Mutating a minibinder against a Mycobacteroides abscessus excisionase-family protein

The target was a protein from Mycobacteroides abscessus annotated as an excisionase-family DNA binding domain. The site was a largely nonpolar patch of helices and loops, which the 89-residue binder approached mainly with its first helix.

Target sequence: MTTASDIRHAHHEAGHAVAAVHRGGFVQEVQLAGDDPDDIGYVKHWSSPANAPFVTFAGPWAEAKWDTMTEPDTTMDEALDLAWAENCDGDTDKYNALVDQLQAAADELGLGPIGAAWETDWQDELDELWPWIRCVAAELLDGVVVDHERIVAAKERAERAQRVPHARPAPVAREPELLTRAAAARRLGVAPRTVTRLIAEGRLRTETVDGKVFTRPEWIAEAKAAGLGGRGDWRVPAGMLTVSQAAARAGVSQDRVRAAIETGVLVAHRGGTEKRTVWGIRVEDLDGWVTERAA

Starting binder: MFRFYFYEFNIENMTIDRLKILVAAYAVEMRRALEQNPSEEFKELREEFLEAVKKLAEAIKNGGEEEVRELVKEILKIMEEAGFVLRFP

Here is the predicted structure of the unmutated complex.
């Protein structure tokens, strides 16, 4: 009846819906796909254009957040990269277009970068909304067509639920040898989105359990032998520190590092995909920034 | 008719990054409105908007958060004069 894929999708749509209501929008209707194989779930909503990137981000984010709860060895960065890859031709393209449009407007206006810190701040905001998102996802999984009034009512239920410990969702039961896509990416030394592409192209063998895709060490070895591996840390330009590593080395919070990048006082290099910034910081630039900060 | 709902009218609690996004989004909406319904009135309001944004960009560079918030309030008033429906606290 309900697969792991169905549950992930419910959290995706609930993410959009809750984000929209939270930011002052209106949700006419949220529905998951029915039994009809041609039926596609949807969210009918209205949001301020200023909130459109946040609301669009919330779907893939909620999907990724759910995956980290059901795949304990998958980090949020890995889960989010997979979620973006899986939402190509949908939320990913929409998000990228919105970000490009807003950045182009900001550039024309002389306002500087607008996206350097938004995903970090938005993830913190969405983490606070997570119990609410869970409640709405549960209603969707019960087959309810959810409207604005139901979403608002779910907020109170979510607040009450926070006072009682929640059971953590069980991981998908599977053989210990089966590896998540995130684990495969780490072993191949490639971005999680590259694993998604290799699977779609038939270049990495997989096994499906309860609607989720896994692989095996021997199939990863075959892919490596075929030359499909990468060079290491997928998120960061070669030879550079991540924001997390830079913060640890400098003895400051990640927010301080990101703020310094945002203002231009700390030199950083764009990594990740063209549309989603992952910063790489050279050690010499970091050490220079630390010295000047102390002055 | 342009409609949006958001507690964004409580700009005192927004980060500078949130204020940049808000203004950029309004610039996009103002351009769209002019393209759909060109009039000399909209052209004048868009010029007024752009002038206020030039001041905003300088205030951001100088790190004057109080000035930035006052300029965003001015920009919101221009958007309201242009016929955008805004929510106020």
């Amino acid at each position: 009846m309900t697969t792991a894929s169905d549950i992930r999708h419910a959290h995706h749509e609930a993410g959009h819906a809750v984000a929209a209501v939270h930011r002052g929008g209106f949700v006419q209707e949220v529905q998951l796909a029915g039994d009809d194989p041609d039926d596609i779930g949807y969210v009918k909503h209205w949001s301020s254009p200023a909130n459109a990137p946040f609301v669009t981000f919330a779907g893939p984010w909620a999907e990724a957040k759910w995956d980290t709860m059901t795949e304990p060895d998958t980090t949020m960065d890995e889960a989010l990269d997979l979620a973006w890859a899986e939402n190509c031709d949908g939320d990913t393209d929409k998000y990228n277009a919105l970000v490009d449009q807003l950045q182009a407007a900001a550039d024309e206006l002389g306002l500087g970068p607008i996206g350097a810190a938004w995903e970090t701040d938005w993830q913190d905001e969405l983490d606070e909304l997570w119990p609410w998102i869970r409640c709405v996802a549960a209603e969707l999984l019960d087959g309810v067509v959810v409207d604005h009034e139901r979403i608002v009512a779910a907020k109170e239920r979510a607040e009450r639920a926070q006072r009682v410990p929640h059971a953590r969702p069980a991981p998908v039961a599977r053989e210990p040898e089966l590896l998540t896509r995130a684990a495969a990416a780490r072993r191949l030394g490639v971005a999680p989105r590259t694993v998604t592409r290799l699977i779609a192209e038939g270049r990495l063998r997989t096994e499906t359990v309860d609607g989720k895709v896994f692989t095996r060490p021997e199939w990863i070895a075959e892919a490596k032998a075929a030359g499909l591996g990468g060079r290491g840390d997928w998120r960061v330009p070669a030879g550079m520190l991540t924001v997390s590593q830079a913060a640890a080395r400098a003895g400051v919070s990640q927010d301080r590092v990101r703020a310094a990048i945002e203002t231009g006082v700390l030199v950083a290099h764009r990594g990740g995909t063209e549309k989603r910034t992952v910063w790489g910081i050279r050690v010499e630039d970091l050490d220079g920034w630390v010295t000047e900060r102390a002055a | 008719m342009f409609r949006f709902y958001f507690y964004e009218f409580n700009i005192e609690n927004m980060t500078i990054d949130r204020l940049k996004i808000l203004v950029a989004a309004y610039a996009v909406e103002m351009r769209r409105a002019l393209e759909q319904n060109p009039s000399e009135e909209f052209k004048e309001l868009r010029e007024e908007f752009l002038e206020a944004v030039k001041k905003l960009a300088e205030a951001i560079k100088n790190g004057g958060e109080e000035e930035v918030r006052e300029l965003v309030k001015e920009i919101l008033k221009i958007m309201e004069e242009a016929g955008f429906v805004l929510r106020f606290p």

All structures and binding effects here came from computational prediction, not from laboratory tests. A script chose the mutations, always in the binder, and each candidate was compared with the incumbent, the best design up to that point.

1. Arg18 to His with Ala57 to Met probably left the binder binding less tightly. His18, in the first helix, no longer put a positive charge near target Arg23, and Met57, in the second, leaned on target Leu111. However, binder Leu56 lost its contact with Leu111, and binder Lys20 its hydrogen bond to the backbone of target Pro113. Methionine may have displaced useful packing. The starting design stayed.

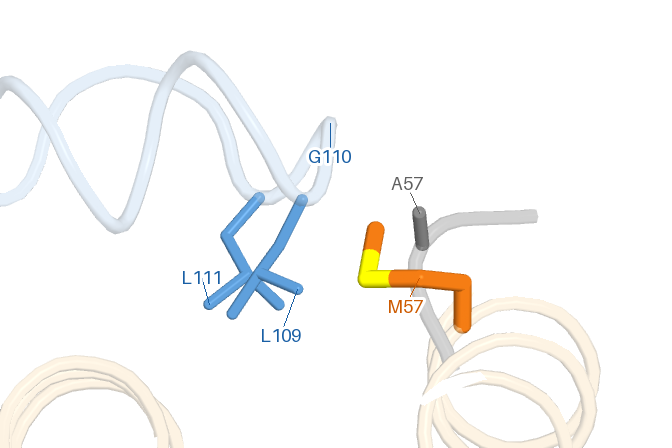
Ala57 to Met beside target Leu109, Gly110 and Leu111, with the old side chain gray, the new one orange and target residues blue. Each close-up shows one of several predicted models, with close polar atoms joined by dashes; the description keeps to bonds found in a majority of the models.

2. The mutations were Glu8 to Arg, Ala27 to Arg and Ala57 to Met, and the predicted hold was looser. Arg8, in a loop, found no steady partner. Arg27 kept the contact with target Leu109, reached Ala105 and formed a salt bridge with Glu108. But the pose shifted, and binder Lys20 and Leu56 suffered the same losses as before, casting suspicion on the shared Met57.

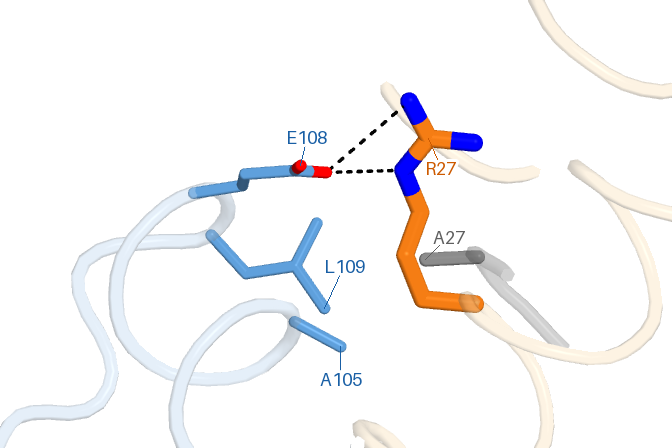
Ala27 to Arg with target Ala105, Glu108 and Leu109.

3. Introduced together, Phe4 to Tyr, Lys20 to Glu and Glu29 to Asp were a predicted setback. Tyr4 and Asp29 kept their respective target partners, Trp46 and Pro49. Lys20 had lain along target Leu111 and Ile114 and donated hydrogen bonds to the backbone of Leu111 and Pro113. In a shifted pose, Glu20 kept only the Leu111 packing and bonded to the Gly112 backbone instead. A carboxylate cannot donate to carbonyls as lysine does, which may explain the decline.

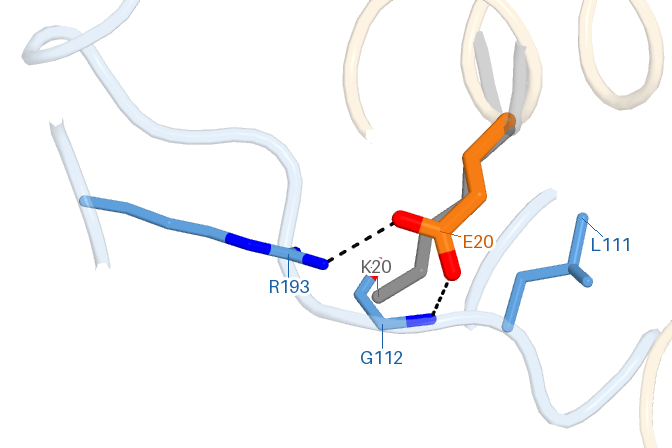
Lys20 to Glu with target Leu111, Gly112 and Arg193, the old binder overlaid on the new pose.

4. With Ala25 to Pro and Lys61 to Tyr in place, the binder was predicted to bind far more loosely. Pro25 added target Pro49 and Leu102 to alanine's Ala50 contact, while Tyr61 held nothing steadily. Binder Val23, Val28 and Glu29 all lost packing, despite gains elsewhere. Proline lacks the amide hydrogen a helix needs and plausibly disturbed the main binding helix.

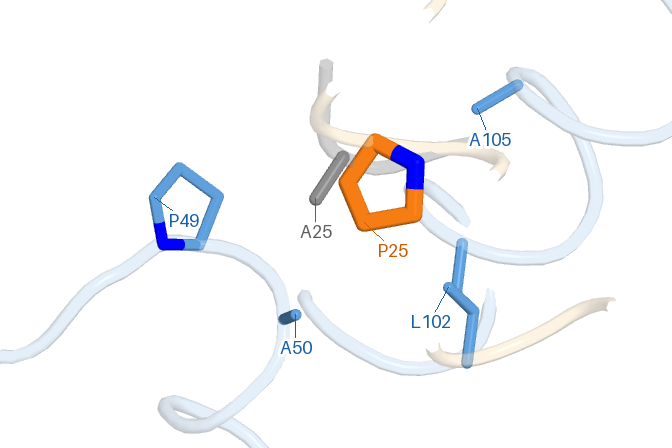
Ala25 to Pro with target Pro49, Ala50, Leu102 and Ala105.

5. The variant with Val53 to Ile and Leu56 to Tyr bound far worse in the prediction. These second-helix positions still met target Leu109 and Leu111, respectively, but binder Lys20 stopped resting on Leu111. The extra bulk may have crowded this corner, though the contacts hardly accounted for so large a drop.

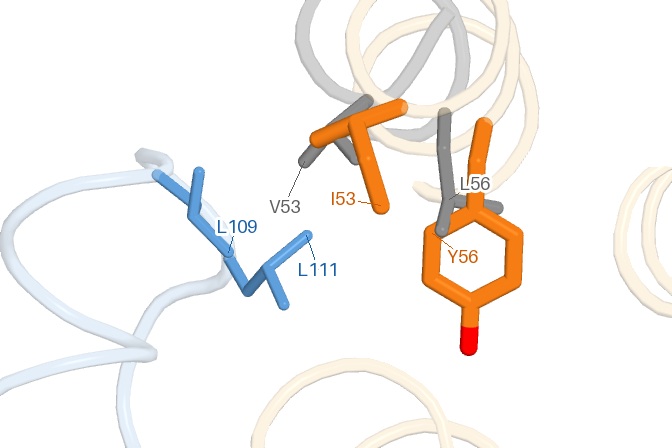
Val53 to Ile and Leu56 to Tyr with target Leu109 and Leu111.

6. Ala24 to Pro with Arg32 to Val probably weakened binding. Ala24 had sat against target Ala106, and proline also reached Ala105 and Leu111. Position 32 traded a glancing contact with target Gln101 for one with Pro49. Binder Lys20 again lost its Leu111 packing, and a mid-helix proline may have cost more than its new contacts returned.

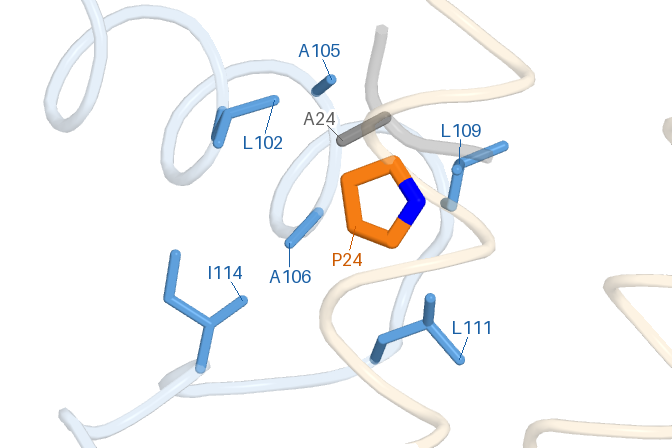
Ala24 to Pro with target Ala105, Ala106, Leu111 and their neighbors.

7. Next came Phe4 to Asn, Ala25 to Leu and Leu56 to Phe, and the modelled hold was looser. Asn4 gave up the aromatic contact with target Trp46, while Phe56 stayed on Leu111. Leu25 extended beyond target Ala50 to Pro53 and Leu102, and the pose moved. Either the lost ring or the added bulk could have been responsible. The starting design remained the incumbent.

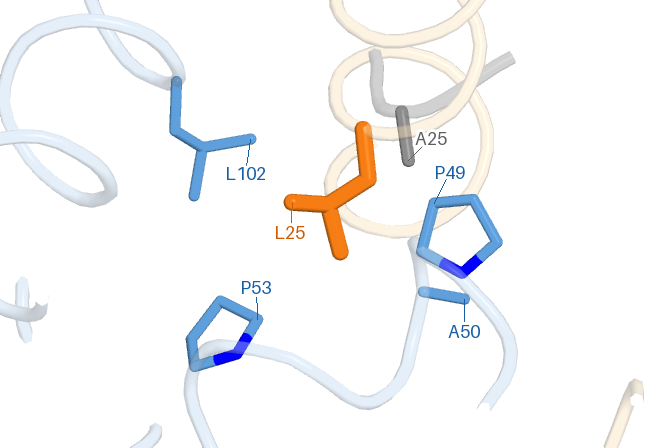
Ala25 to Leu with target Pro49, Ala50, Pro53 and Leu102.

8. Introduced into this binder, Ile21 to Thr and Arg31 to Lys were a predicted improvement. Threonine kept the contact with target Trp118 but released Ile114, and binder Asp17 now lay against Ile114 and hydrogen-bonded to the Gly115 backbone. Lys31 did not hold arginine's salt bridge to target Glu108. The smaller residue at 21 may have let the helix settle against the target loop, though neither mutation was tested alone. This became the incumbent.

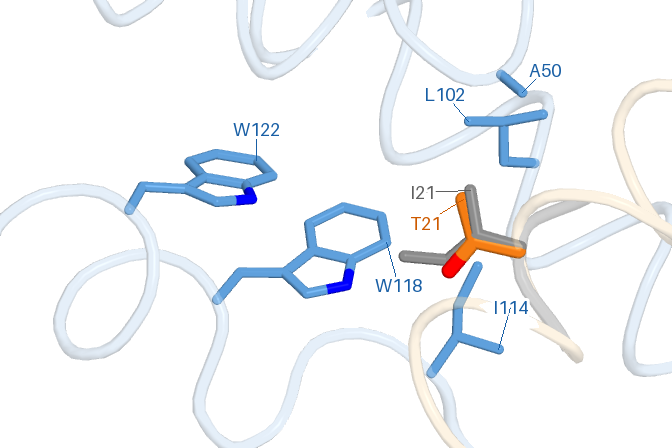
Ile21 to Thr with target Ile114, Trp118 and their neighbors.

9. The variant with Arg3 to Gly, Phe6 to Arg and Glu80 to Ala was predicted to bind about as well. Phe6 had only grazed target Ser48, and none of the replacements made a steady contact, consistent with these loop and third-helix positions contributing little. The incumbent stayed.

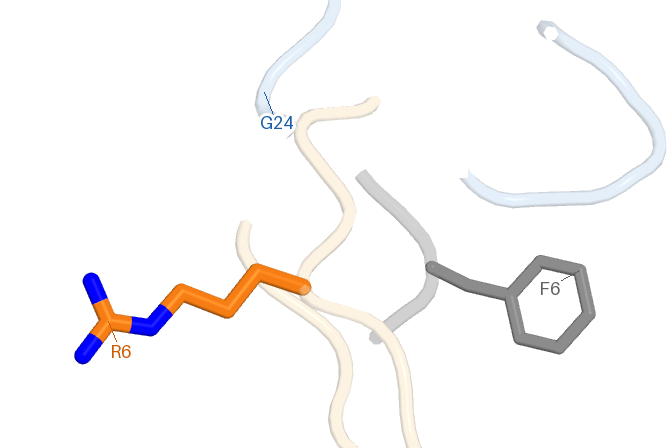
Phe6 to Arg near target Gly24, the old binder overlaid on the new pose.

10. Tyr5 to Ile, Asp17 to Phe and Glu29 to Phe probably loosened binding. Position 5 remained marginal, and position 29 stayed on target Pro49. Phe17 spread across the target loop from Pro113 to Ala116 but forfeited aspartate's hydrogen bonds to the Gly115 backbone and Trp118. Nonpolar coverage seemed a poor substitute for those bonds, and the candidate was dropped.

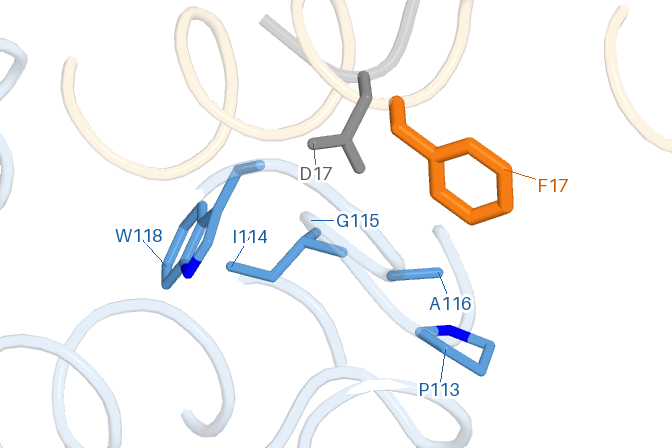
Asp17 to Phe with target Pro113, Ile114, Gly115, Ala116 and Trp118.

11. The mutations were Ala25 to Gly, Ala27 to Leu and Lys55 to Glu, and the predicted hold was tighter. Gly25 only brushed target Pro49 and Ala50, where alanine had pressed against them. Leu27 covered target Ala105 and Glu108 as well as Leu109, while position 55 stayed off the interface. Binder Thr21, Ala24 and Val28 gained contacts with target Ala50, Ala105 and Pro49, respectively. Glycine may have allowed a closer approach while leucine filled space alongside. All three mutations entered the new incumbent.

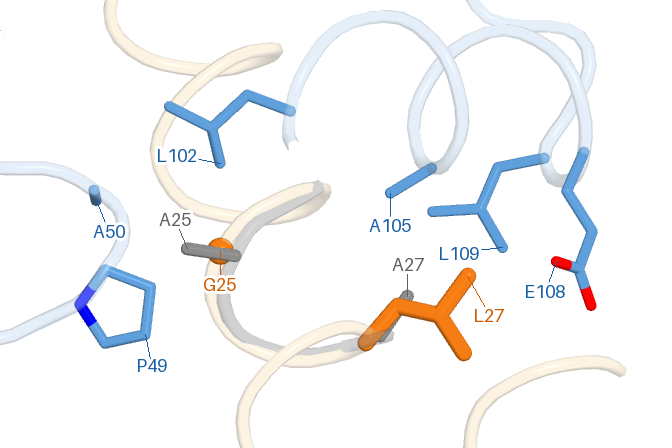
Ala27 to Leu and Ala25 to Gly with target Pro49, Ala50, Leu102, Ala105, Glu108 and Leu109.

12. Arg18 to Lys, Arg32 to Tyr and Ala57 to Glu together were predicted to be neutral. Lys18 left target Arg23 and grazed Asp121, Tyr32 lost arginine's hydrogen bond to target Gln101, and Glu57 rested on target Gly110. These exchanges either mattered little or cancelled out, and none was kept.

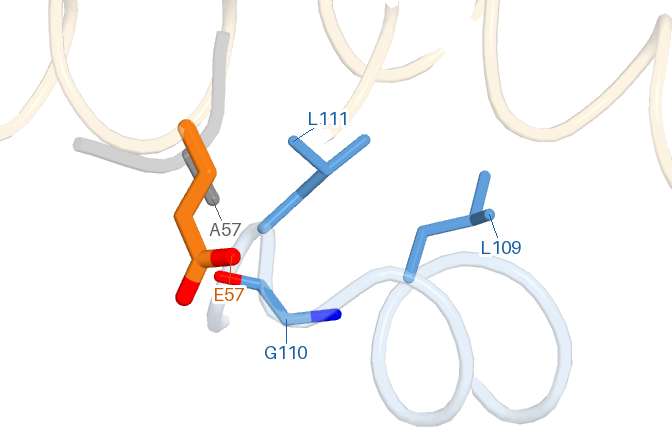
Ala57 to Glu with target Leu109, Gly110 and Leu111.

13. With Tyr5 to Ile, Ala24 to Ile and Arg87 to Met in place, predicted binding was far looser. Ile5 lost tyrosine's backbone hydrogen bond to target Gly24 and its contact with Trp46, while position 87 touched nothing steadily. Ile24 kept target Ala106 and traded Ala105 for Leu102 and Leu111. Binder Asp17 and Lys20 came off target Ile114, and Val23 off Leu111, suggesting that the branched side chain propped the helix away.

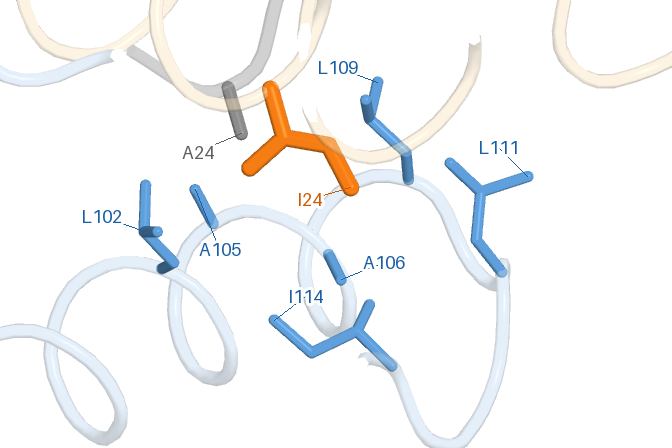
Ala24 to Ile with target Leu102, Ala106, Leu111 and their neighbors.

14. The variant with Tyr7 to Phe, Gly25 to Leu and Phe49 to Met was predicted to bind far worse. Tyr7 had rested on target Gly24 and Phe49 on target Leu109, but the new complex could not be placed reliably, so its contacts were unknown. Leucine at 25 had also featured in candidate 7, making crowding near target Pro49 and Ala50 a reasonable guess.

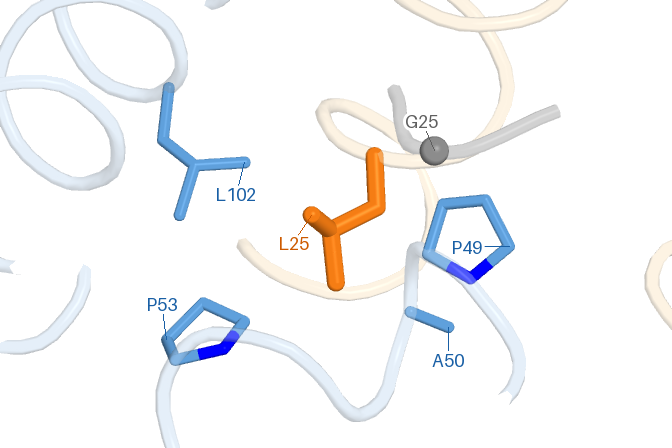
Gly25 to Leu with target Pro49, Ala50, Pro53 and Leu102.

15. Arg3 to Gly with Lys61 to Arg probably left binding just as tight. Position 3 remained free, and Arg61, in the second helix, merely skimmed target Gly110. Binder Tyr5 gained contacts with target Ser47, and Asp17 with Glu262, without evident benefit. The incumbent stayed.

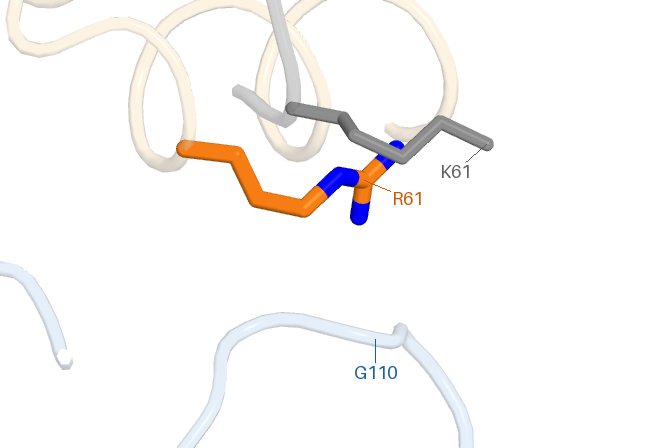
Lys61 to Arg beside target Gly110.

16. The mutations were Arg3 to Tyr and Tyr5 to Ile, and the modelled hold was neither tighter nor looser. Tyr3 found no partner, and Ile5 again surrendered the contacts with target Gly24 and Trp46. Those therefore looked dispensable, which pointed to Ile24 as the likelier cause of the drop in candidate 13. Neither mutation was kept.

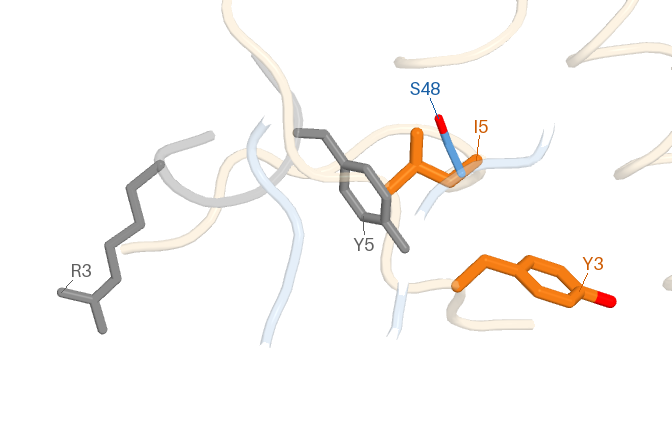
Tyr5 to Ile and Arg3 to Tyr with target Ser48, the old binder overlaid on the new pose.

The overall best was candidate 11, carrying Ile21 to Thr, Ala25 to Gly, Ala27 to Leu, Arg31 to Lys and Lys55 to Glu. It was predicted to bind better than the start, with a confidently modelled interface in which binder Lys31 and Arg46 both formed salt bridges with target Glu108.

Final binder: MFRFYFYEFNIENMTIDRLKTLVAGYLVEMKRALEQNPSEEFKELREEFLEAVKELAEAIKNGGEEEVRELVKEILKIMEEAGFVLRFP

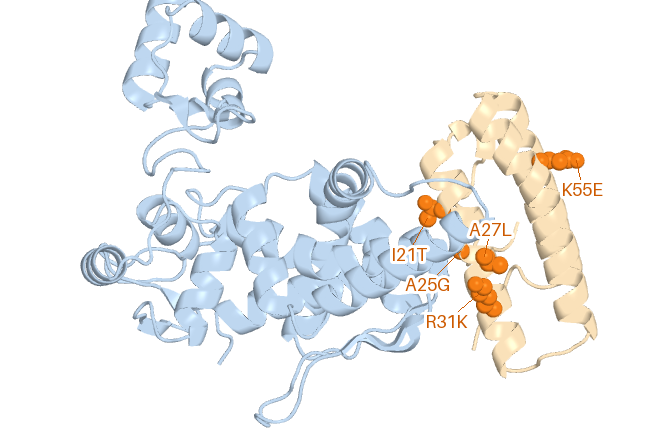
The final complex, with the target pale blue, the binder pale orange and side chains that differ from the start as orange spheres.

Since mutations always came in groups, preferences at single positions remained inferences. The predictions favored a first helix with small residues facing the target: Thr21 against Trp118, Ala24 against Ala105 and Ala106, and Gly25 beside Pro49 and Ala50. At one end, they favored binder Asp17 as a hydrogen-bond acceptor and Lys20 as a donor to the target loop from Leu111 to Gly115. Nonpolar side chains at binder positions 23, 27, 49, 53 and 56 covered target Leu109 and Leu111, with positive charges near Glu108. Binder positions 3, 5 and 6 appeared tolerant. The predictions argued against proline or bulk at 24 and 25, aromatic rings at 17 and 56, glutamate at 20 and methionine at 57, even where these added contacts.